# Recognition of a DUF2249 domain by a helical minibinder

The target was a DUF2249 domain-containing protein from Holophagaceae, and the binder a 64-residue miniprotein of two helices joined by a loop.

Target sequence: MTLPPWFDPAQVILSVDVTAMLAKGVHPLQAVRDTLDACAPGSIVELRSTFEPAPLLEVFRGLGMEVWCEGGPGAFHTCIRKSG

Starting binder: MSSEEKKEEFEEFLKFMKFLYEELLNMNKEEKKKGNKGKAIYTEEEIPEKFVKWFKEYVEKYLQ

Predicted complex (target, then binder):
Amino acid sequence: MTLPPWFDPAQVILSVDVTAMLAKGVHPLQAVRDTLDACAPGSIVELRSTFEPAPLLEVFRGLGMEVWCEGGPGAFHTCIRKSG
Amino acid sequence: MSSEEKKEEFEEFLKFMKFLYEELLNMNKEEKKKGNKGKAIYTEEEIPEKFVKWFKEYVEKYLQ
Repeated sequence: MTLPPWFDPAQVILSVDVTAMLAKGVHPLQAVRDTLDACAPGSIVELRSTFEPAPLLEVFRGLGMEVWCEGGPGAFHTCIRKSG
Repeated sequence: MSSEEKKEEFEEFLKFMKFLYEELLNMNKEEKKKGNKGKAIYTEEEIPEKFVKWFKEYVEKYLQ
């Protein structure tokens, strides 16, 4: 499994299983945004999904976060770091 | 990837997009309640344009 060069597991403050959240009728967007708004710079959020979550990549890049996504169909891994 | 696997992945993407739409609108409503201008990430006018673009990109990249 590859990871972004800035990845630090000690800085991960939230890990999201997108399939599990959608099964509960919940979208991860607000939880991820609220977490990143409240956290220290350098904090990381992870997401795992079966599809490329391109809308979230665009949203968080537009908010000035560092965004990394890798994988293929069935297994995408996304990391978002608060800039600072 | 089989046709059934593509369908299952697309169904998950559709579910994601449905809840994303609802979440974006809800976040704007919450900004209005705070006395703000009612834009959390995108305006209500921008959201349909983003969704058209995102669906089109998904189809082009992952559906043949």

The site on the target combined a nonpolar surface, formed by Leu29, Phe51, Pro55, Leu56 and Val59, with the polar residues His27, Gln30, Arg33, Glu52 and Glu58. The binder's first helix lay across the nonpolar surface, its loop reached Arg33 and Val59, and its second helix faced the two glutamates.

Every structure and outcome described here was computed, and none was measured. Each variant was made from the template, the best design up to that point, and compared with it.

## 1. Phe19 to Ser and Lys61 to Ala

Changing Phe19 to Ser and Lys61 to Ala in the starting binder was predicted to weaken binding greatly. The phenyl ring had rested against target Leu22, Gly25 and His27, whereas serine reached only His27, to which it hydrogen-bonded. Alanine gave up the lysine's salt bridge to target Glu52. With a nonpolar contact and a charge pair removed together, this variant alone could not show which mattered. Neither edit was kept.

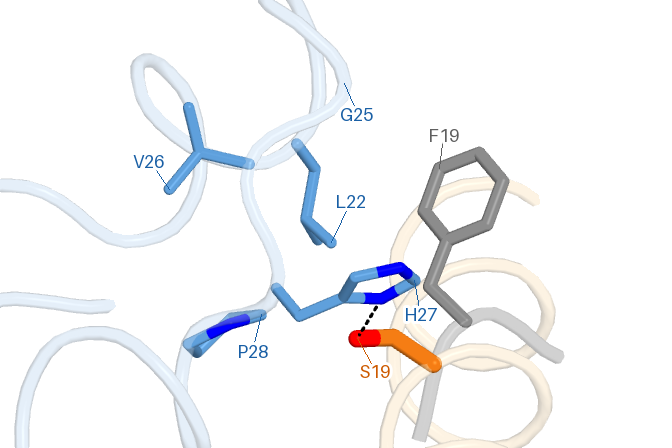
Binder Phe19 to Ser near target Leu22, Gly25 and His27, with the old side chain in gray, the new one in orange and target residues in blue. Each close-up shows one of several predicted models, with close polar atoms joined by dashes; the text goes by what most predictions agree on, which may be fewer bonds.

## 2. Phe19 to Ser

On its own, Phe19 to Ser outperformed the starting binder in silico, and this variant became the template. Serine again hydrogen-bonded to target His27. Along the same helix, binder Phe16 gained contact with target Pro28, and binder Glu23 with target His27 and the Leu29 backbone, although some contacts around target Thr19 and Leu22 lapsed. The smaller side chain may have let the helix settle more favorably.

Since the first two variants differed only at binder position 61, the earlier loss could be traced to Lys61 to Ala, probably through the missing salt bridge.

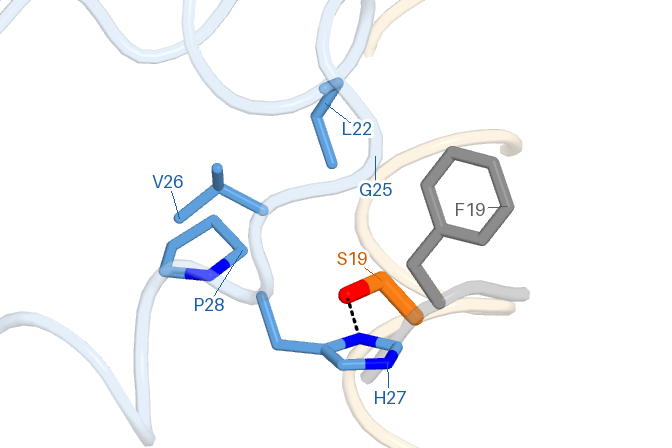
Binder Phe19 to Ser beside the target segment from Gly25 to Pro28.

## 3. Trp54 to Asn

With Trp54 changed to Asn, predicted binding was sharply reduced. Projecting from the binder's second helix, tryptophan had covered target Pro55 and Glu58 and hydrogen-bonded to the glutamate. Asparagine retained only the proline contact. An indole offers both a broad nonpolar face and a hydrogen-bond donor, and the short amide apparently lacked the area and reach to replace it.

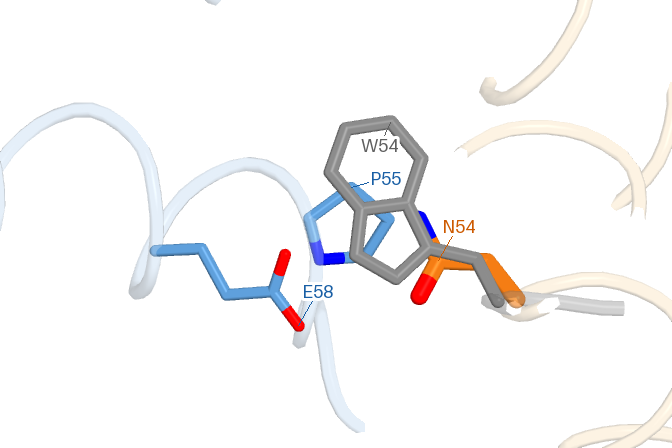
Binder Trp54 to Asn, with target Pro55 and Glu58.

## 4. Glu9 to Thr

The edit Glu9 to Thr left predicted binding essentially unchanged. Early in the first helix, glutamate had touched target Thr50, Phe51 and Pro73, while threonine reached only Phe51. A long acidic side chain therefore seemed dispensable here, or its loss was offset by new contacts such as that of binder Glu12 with target Thr19. The template kept Glu9.

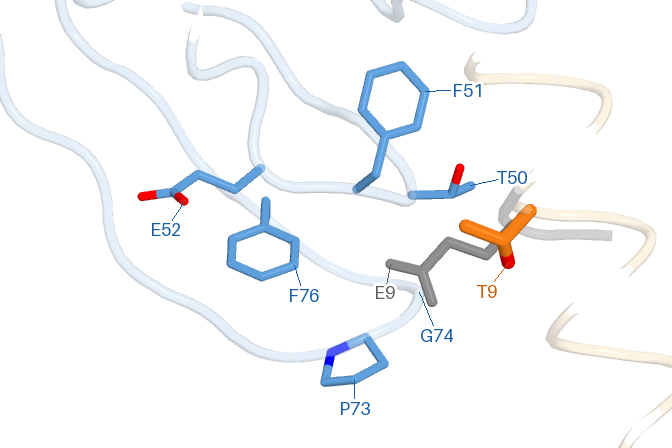
Binder Glu9 to Thr near target Thr50, Phe51 and Pro73.

## 5. Trp54 to Glu

The variant carrying Trp54 to Glu scored far below the template. Glutamate still touched target Pro55, but it lost the hydrogen bond to target Glu58 and brought a like charge close to that residue. Repulsion may have contributed, although neutral asparagine had also fared badly, which pointed to loss of the indole as the common cause.

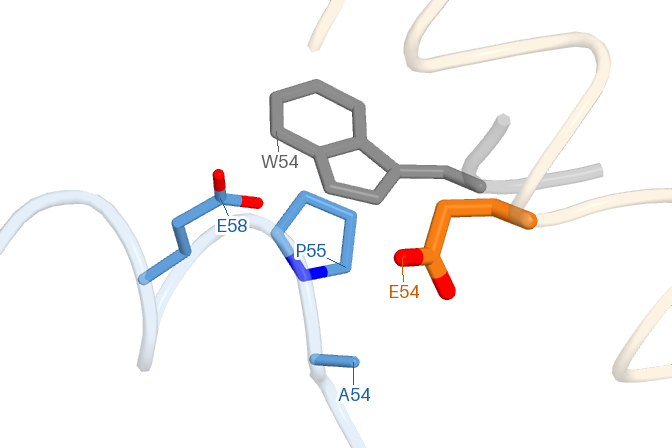
Binder Trp54 to Glu, with target Ala54, Pro55 and Glu58.

## 6. Phe13 to Val and Leu20 to Glu

Together, Phe13 to Val and Leu20 to Glu underperformed in silico. Valine preserved the contact with target Phe51, though with a smaller side chain. Leucine had spanned target Leu29 and Pro55, and glutamate met only Leu29. Taking a carboxylate out of water and onto a nonpolar surface is generally costly, but that cost could not be separated from the loss of the aromatic ring.

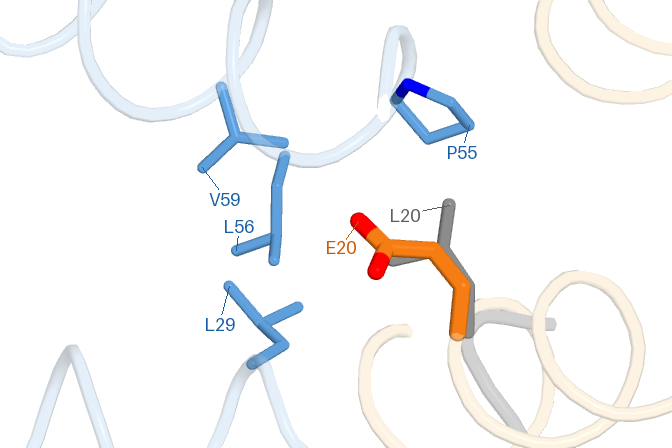
Binder Leu20 to Glu among target Leu29, Pro55, Leu56 and Val59.

## 7. Glu9 to Pro and Leu20 to Asp

Predicted binding was reduced when Glu9 to Pro was combined with Leu20 to Asp. Proline kept only target Thr50 of the glutamate's partners, and aspartate scarcely reached target Leu29 and Pro55. Proline can disturb a helix because it lacks a backbone NH, while aspartate is a poor substitute for leucine's hydrocarbon surface. Either effect could have been responsible.

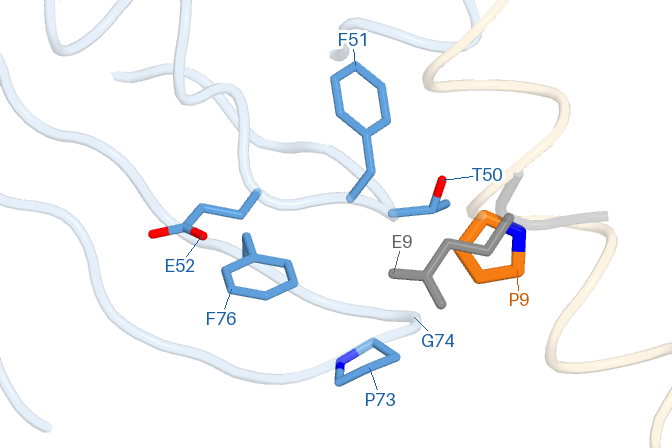
Binder Glu9 to Pro beside target Thr50, Phe51 and Pro73.

## 8. Phe13 to Leu and Ala40 to Pro

The pair Phe13 to Leu and Ala40 to Pro was predicted to weaken binding severely. Leucine still lay against target Phe51. In the binder's loop, alanine had only grazed target Arg33, and proline made no lasting contact. These local differences hardly explained so large an effect. Binder Tyr62, however, lost its hold on target Glu52, suggesting a wider shift that either edit might have caused.

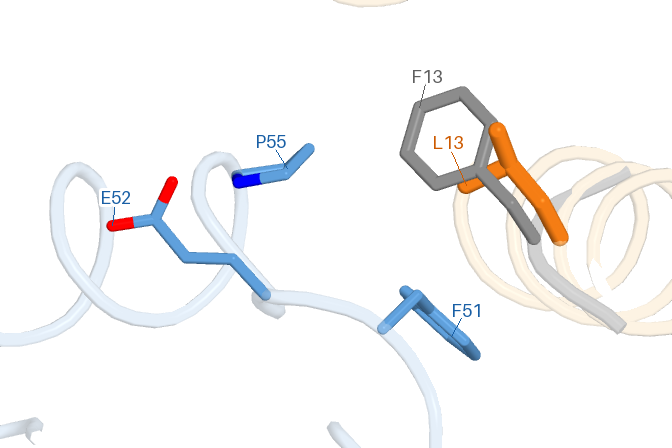
Binder Phe13 to Leu, with target Phe51, Glu52 and Pro55.

## 9. Ala40 to Arg

Ala40 to Arg scored about level with the template and was not carried forward. The alanine's marginal contact with target Arg33 disappeared, and arginine found no stable partner on the target. This loop position probably left the side chain in solvent, where added bulk and charge mattered little.

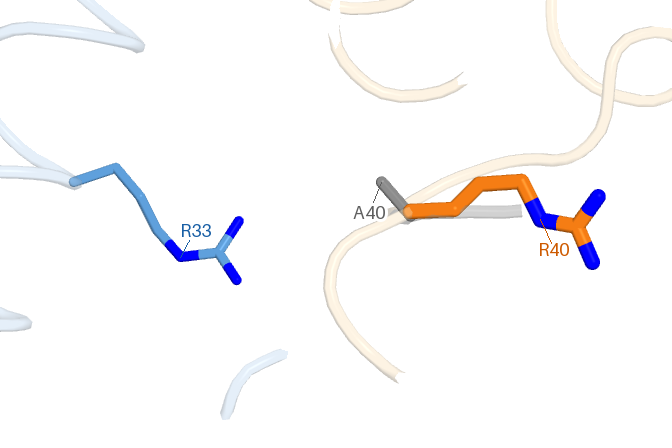
Binder Ala40 to Arg, with target Arg33.

## 10. Leu20 to Trp

Changing Leu20 to Trp greatly reduced predicted binding. Tryptophan retained the leucine's contacts with target Leu29 and Pro55 and added Val59. One helical turn away, however, binder Glu23 lost contact with target His27 and its hydrogen bonds to the backbone of target Leu29 and Gln30. The large ring may have wedged the helix away, gaining local contact at its neighbor's expense.

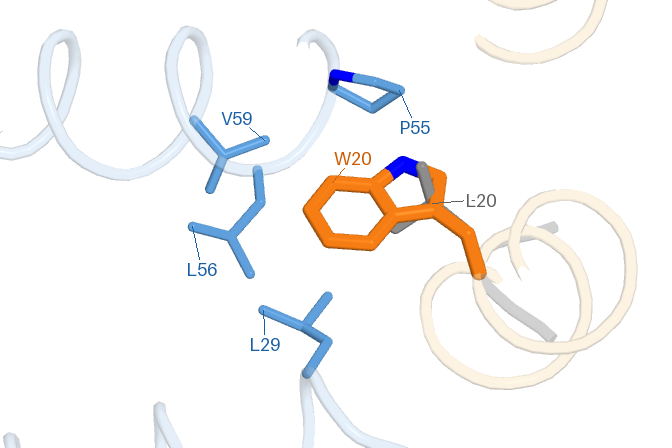
Binder Leu20 to Trp among target Leu29, Pro55, Leu56 and Val59.

## 11. Met17 to Gln and Glu22 to Leu

A variant with Met17 to Gln and Glu22 to Leu scored below the template. Methionine had rested on target Pro55, which the more polar glutamine only brushed. Glutamate had been at the edge of contact with target His27, and leucine made no consistent contact at all. Poorer coverage of the proline was a plausible cause, as was the placement of a nonpolar side chain where it had no target partner.

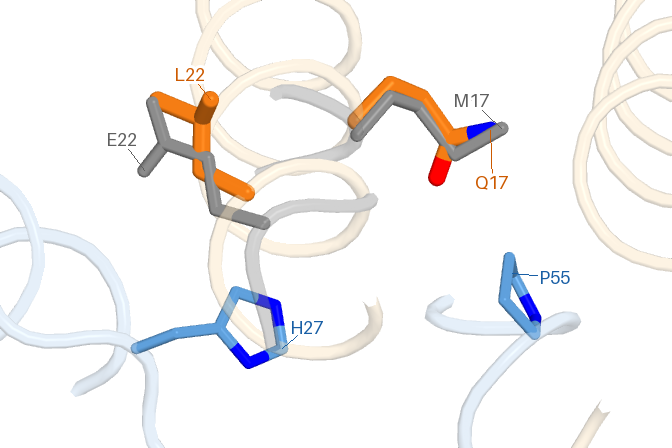
Binder Met17 to Gln and Glu22 to Leu, with target His27 and Pro55.

## 12. Glu23 to Asp and Met27 to Asp

The combination of Glu23 to Asp and Met27 to Asp was predicted to strengthen binding, and both edits joined Ser19 in a new template. Binder Asp23 stayed against target His27 and Leu29 and kept the hydrogen bond to the Gln30 backbone. It gave up the bond to the Leu29 backbone and formed one to His27, taking over that role from binder Ser19.

Binder Asp27 exchanged the methionine's contact with target Leu29 for a salt bridge to target Arg33. Short acidic side chains appeared to suit this edge of the site, with its hydrogen-bond donors and positive charge, though neither edit was tested alone.

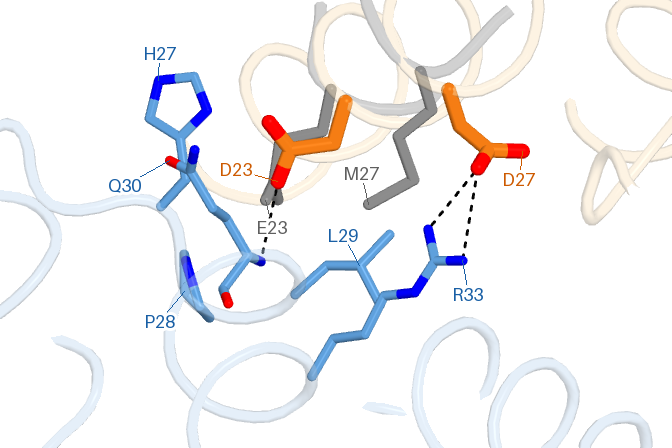
Binder Glu23 to Asp and Met27 to Asp near target His27, Leu29, Gln30 and Arg33.

## 13. Tyr21 to Arg and Phe55 to Val

With Tyr21 changed to Arg and Phe55 to Val, the binder underperformed the new template in silico. Neither position made sustained contact with the target before or after, so direct contacts did not explain the result. Removing two aromatic side chains may have loosened the binder's own fold.

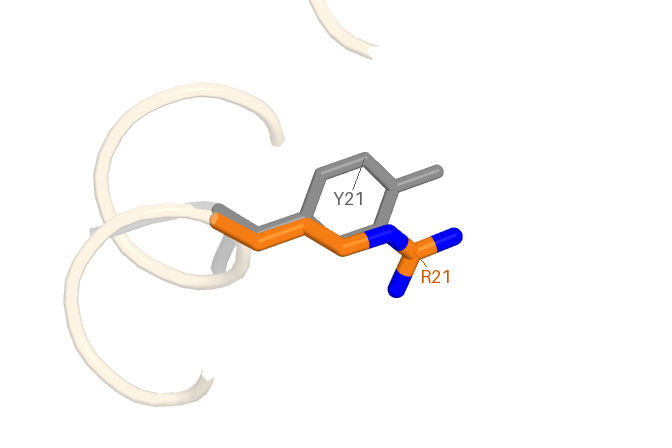
Binder Tyr21 to Arg, with no target residue near enough to be shown.

## 14. Ile41 to Thr and Lys61 to Gln

Ile41 to Thr together with Lys61 to Gln scored far below the template. In the loop, isoleucine had lain against target Arg33 and Val59, and threonine kept only Val59. Glutamine replaced the salt bridge to target Glu52 with a hydrogen bond from a neutral group. Binder Asp23 also parted from target His27. A cost for losing the lysine was consistent with the first variant, but the loop edit could have contributed too.

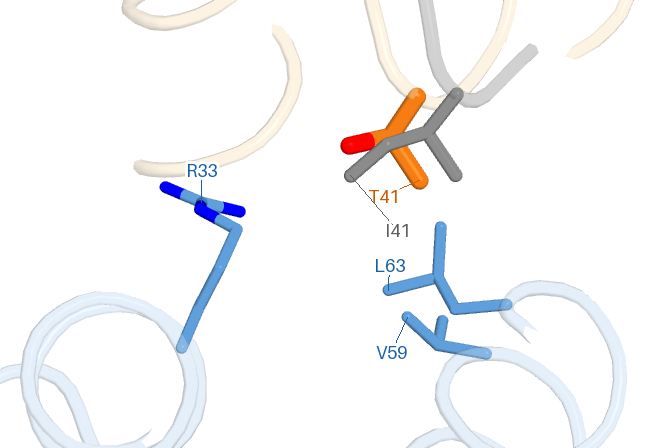
Binder Ile41 to Thr near target Arg33, Val59 and Leu63.

## 15. Asp23 to Phe and Lys61 to Arg

Predicted binding was steeply reduced by the pairing of Asp23 to Phe with Lys61 to Arg. Phenylalanine spread over target Leu29, Gln30 and Arg33 but could not reproduce the aspartate's hydrogen bonds to His27 and the Gln30 backbone. Arginine, although still positive, made only glancing contact with target Glu52. Polar interactions were thus lost on both helices, and the share of each edit remained unknown.

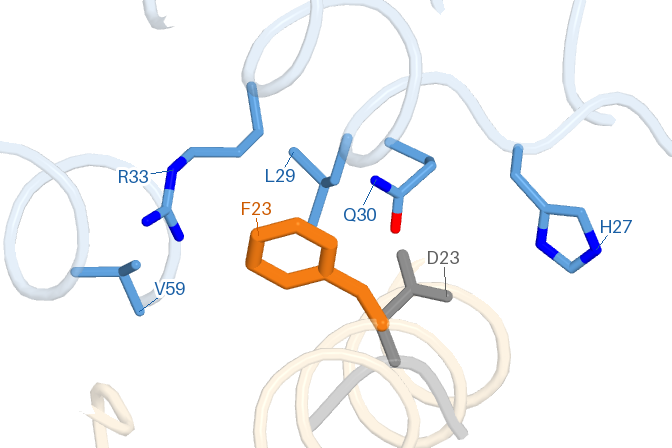
Binder Asp23 to Phe, with target His27, Leu29, Gln30 and Arg33.

## 16. Glu12 to Asp and Leu24 to Arg

The edits Glu12 to Asp and Leu24 to Arg underperformed by a wide margin in silico. In the template, the glutamate had touched target Phe51 and the leucine target Leu29. The variant could not be placed reliably on the target, so its contacts were unknown. Shortening one side chain and charging the other may have undermined the packing at both points.

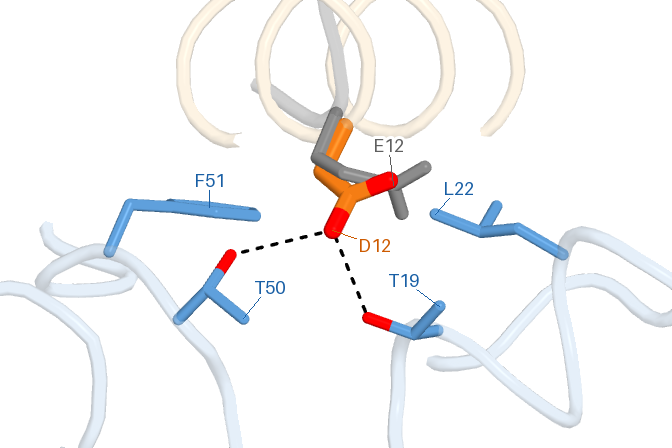
Binder Glu12 to Asp, with target Thr19, Leu22, Thr50 and Phe51.

## 17. Glu9 to Gln and Lys61 to His

Changing Glu9 to Gln and Lys61 to His was predicted to weaken binding. Glutamate had contacted target Thr50 and Pro73 and hydrogen-bonded to the Gly74 backbone, whereas glutamine bonded to the Thr50 backbone and touched Phe51. Histidine lost the salt bridge to target Glu52, and binder Tyr62 lost its hydrogen bond to the same residue. Because position 9 had tolerated threonine, the lysine edit seemed the likelier cause, though it was not isolated.

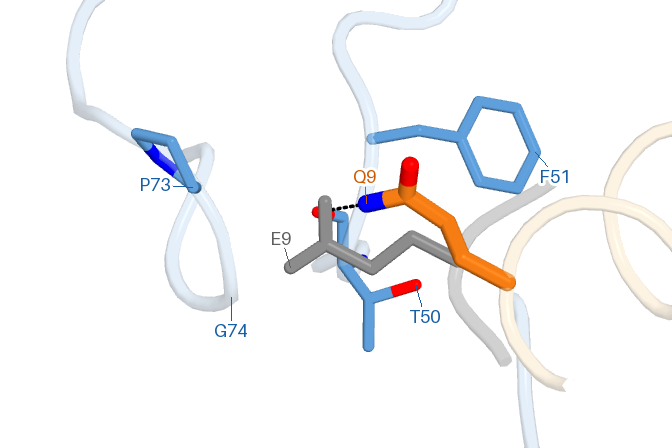
Binder Glu9 to Gln near target Thr50, Phe51, Pro73 and Gly74.

## The resulting design and the preferences of the site

The best design was variant 12, which carried Phe19 to Ser, Glu23 to Asp and Met27 to Asp. It outperformed the starting binder in silico, and its interface was modelled with confidence.

Final binder: MSSEEKKEEFEEFLKFMKSLYEDLLNDNKEEKKKGNKGKAIYTEEEIPEKFVKWFKEYVEKYLQ

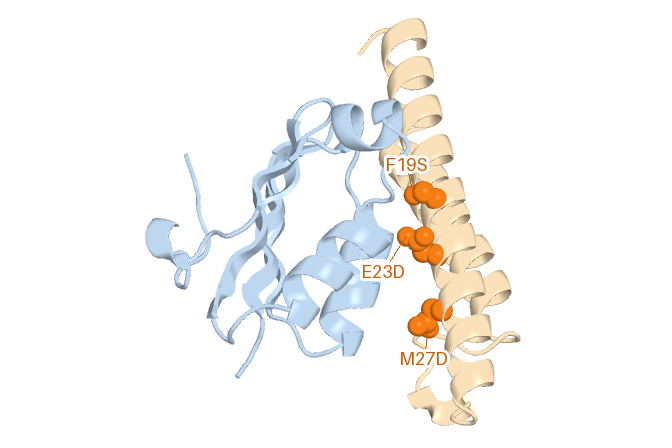
The final complex, with the target in pale blue, the binder in pale orange and the side chains that differ from the start as orange spheres.

The predictions favored a nonpolar center of well-matched size. Binder Phe13, Phe16, Met17, Leu20 and Leu24 covered the target surface around Leu29, Phe51 and Pro55, while binder Ile41 and Tyr42 met target Val59. Single edits gave the clearest support for leucine rather than the bulkier tryptophan at position 20, and for tryptophan at position 54, against target Pro55 and Glu58.

Around that center, they favored specific polar partners: a small serine at position 19 beside target His27, aspartates at 23 and 27 facing target His27, Gln30 and Arg33, and lysine at 61 paired with target Glu52. Binder positions 9 and 40 tolerated threonine and arginine, respectively, without gain.

The changes to avoid, on these predictions, were a smaller polar residue at binder position 54, excess bulk at 20 and loss of the Lys61 salt bridge. Paired edits argued less directly against charge at 20 or 24, smaller or more polar residues at 13, 17 and 41, proline at 9 or 40, and removal of the binder's aromatic residues at 21 and 55.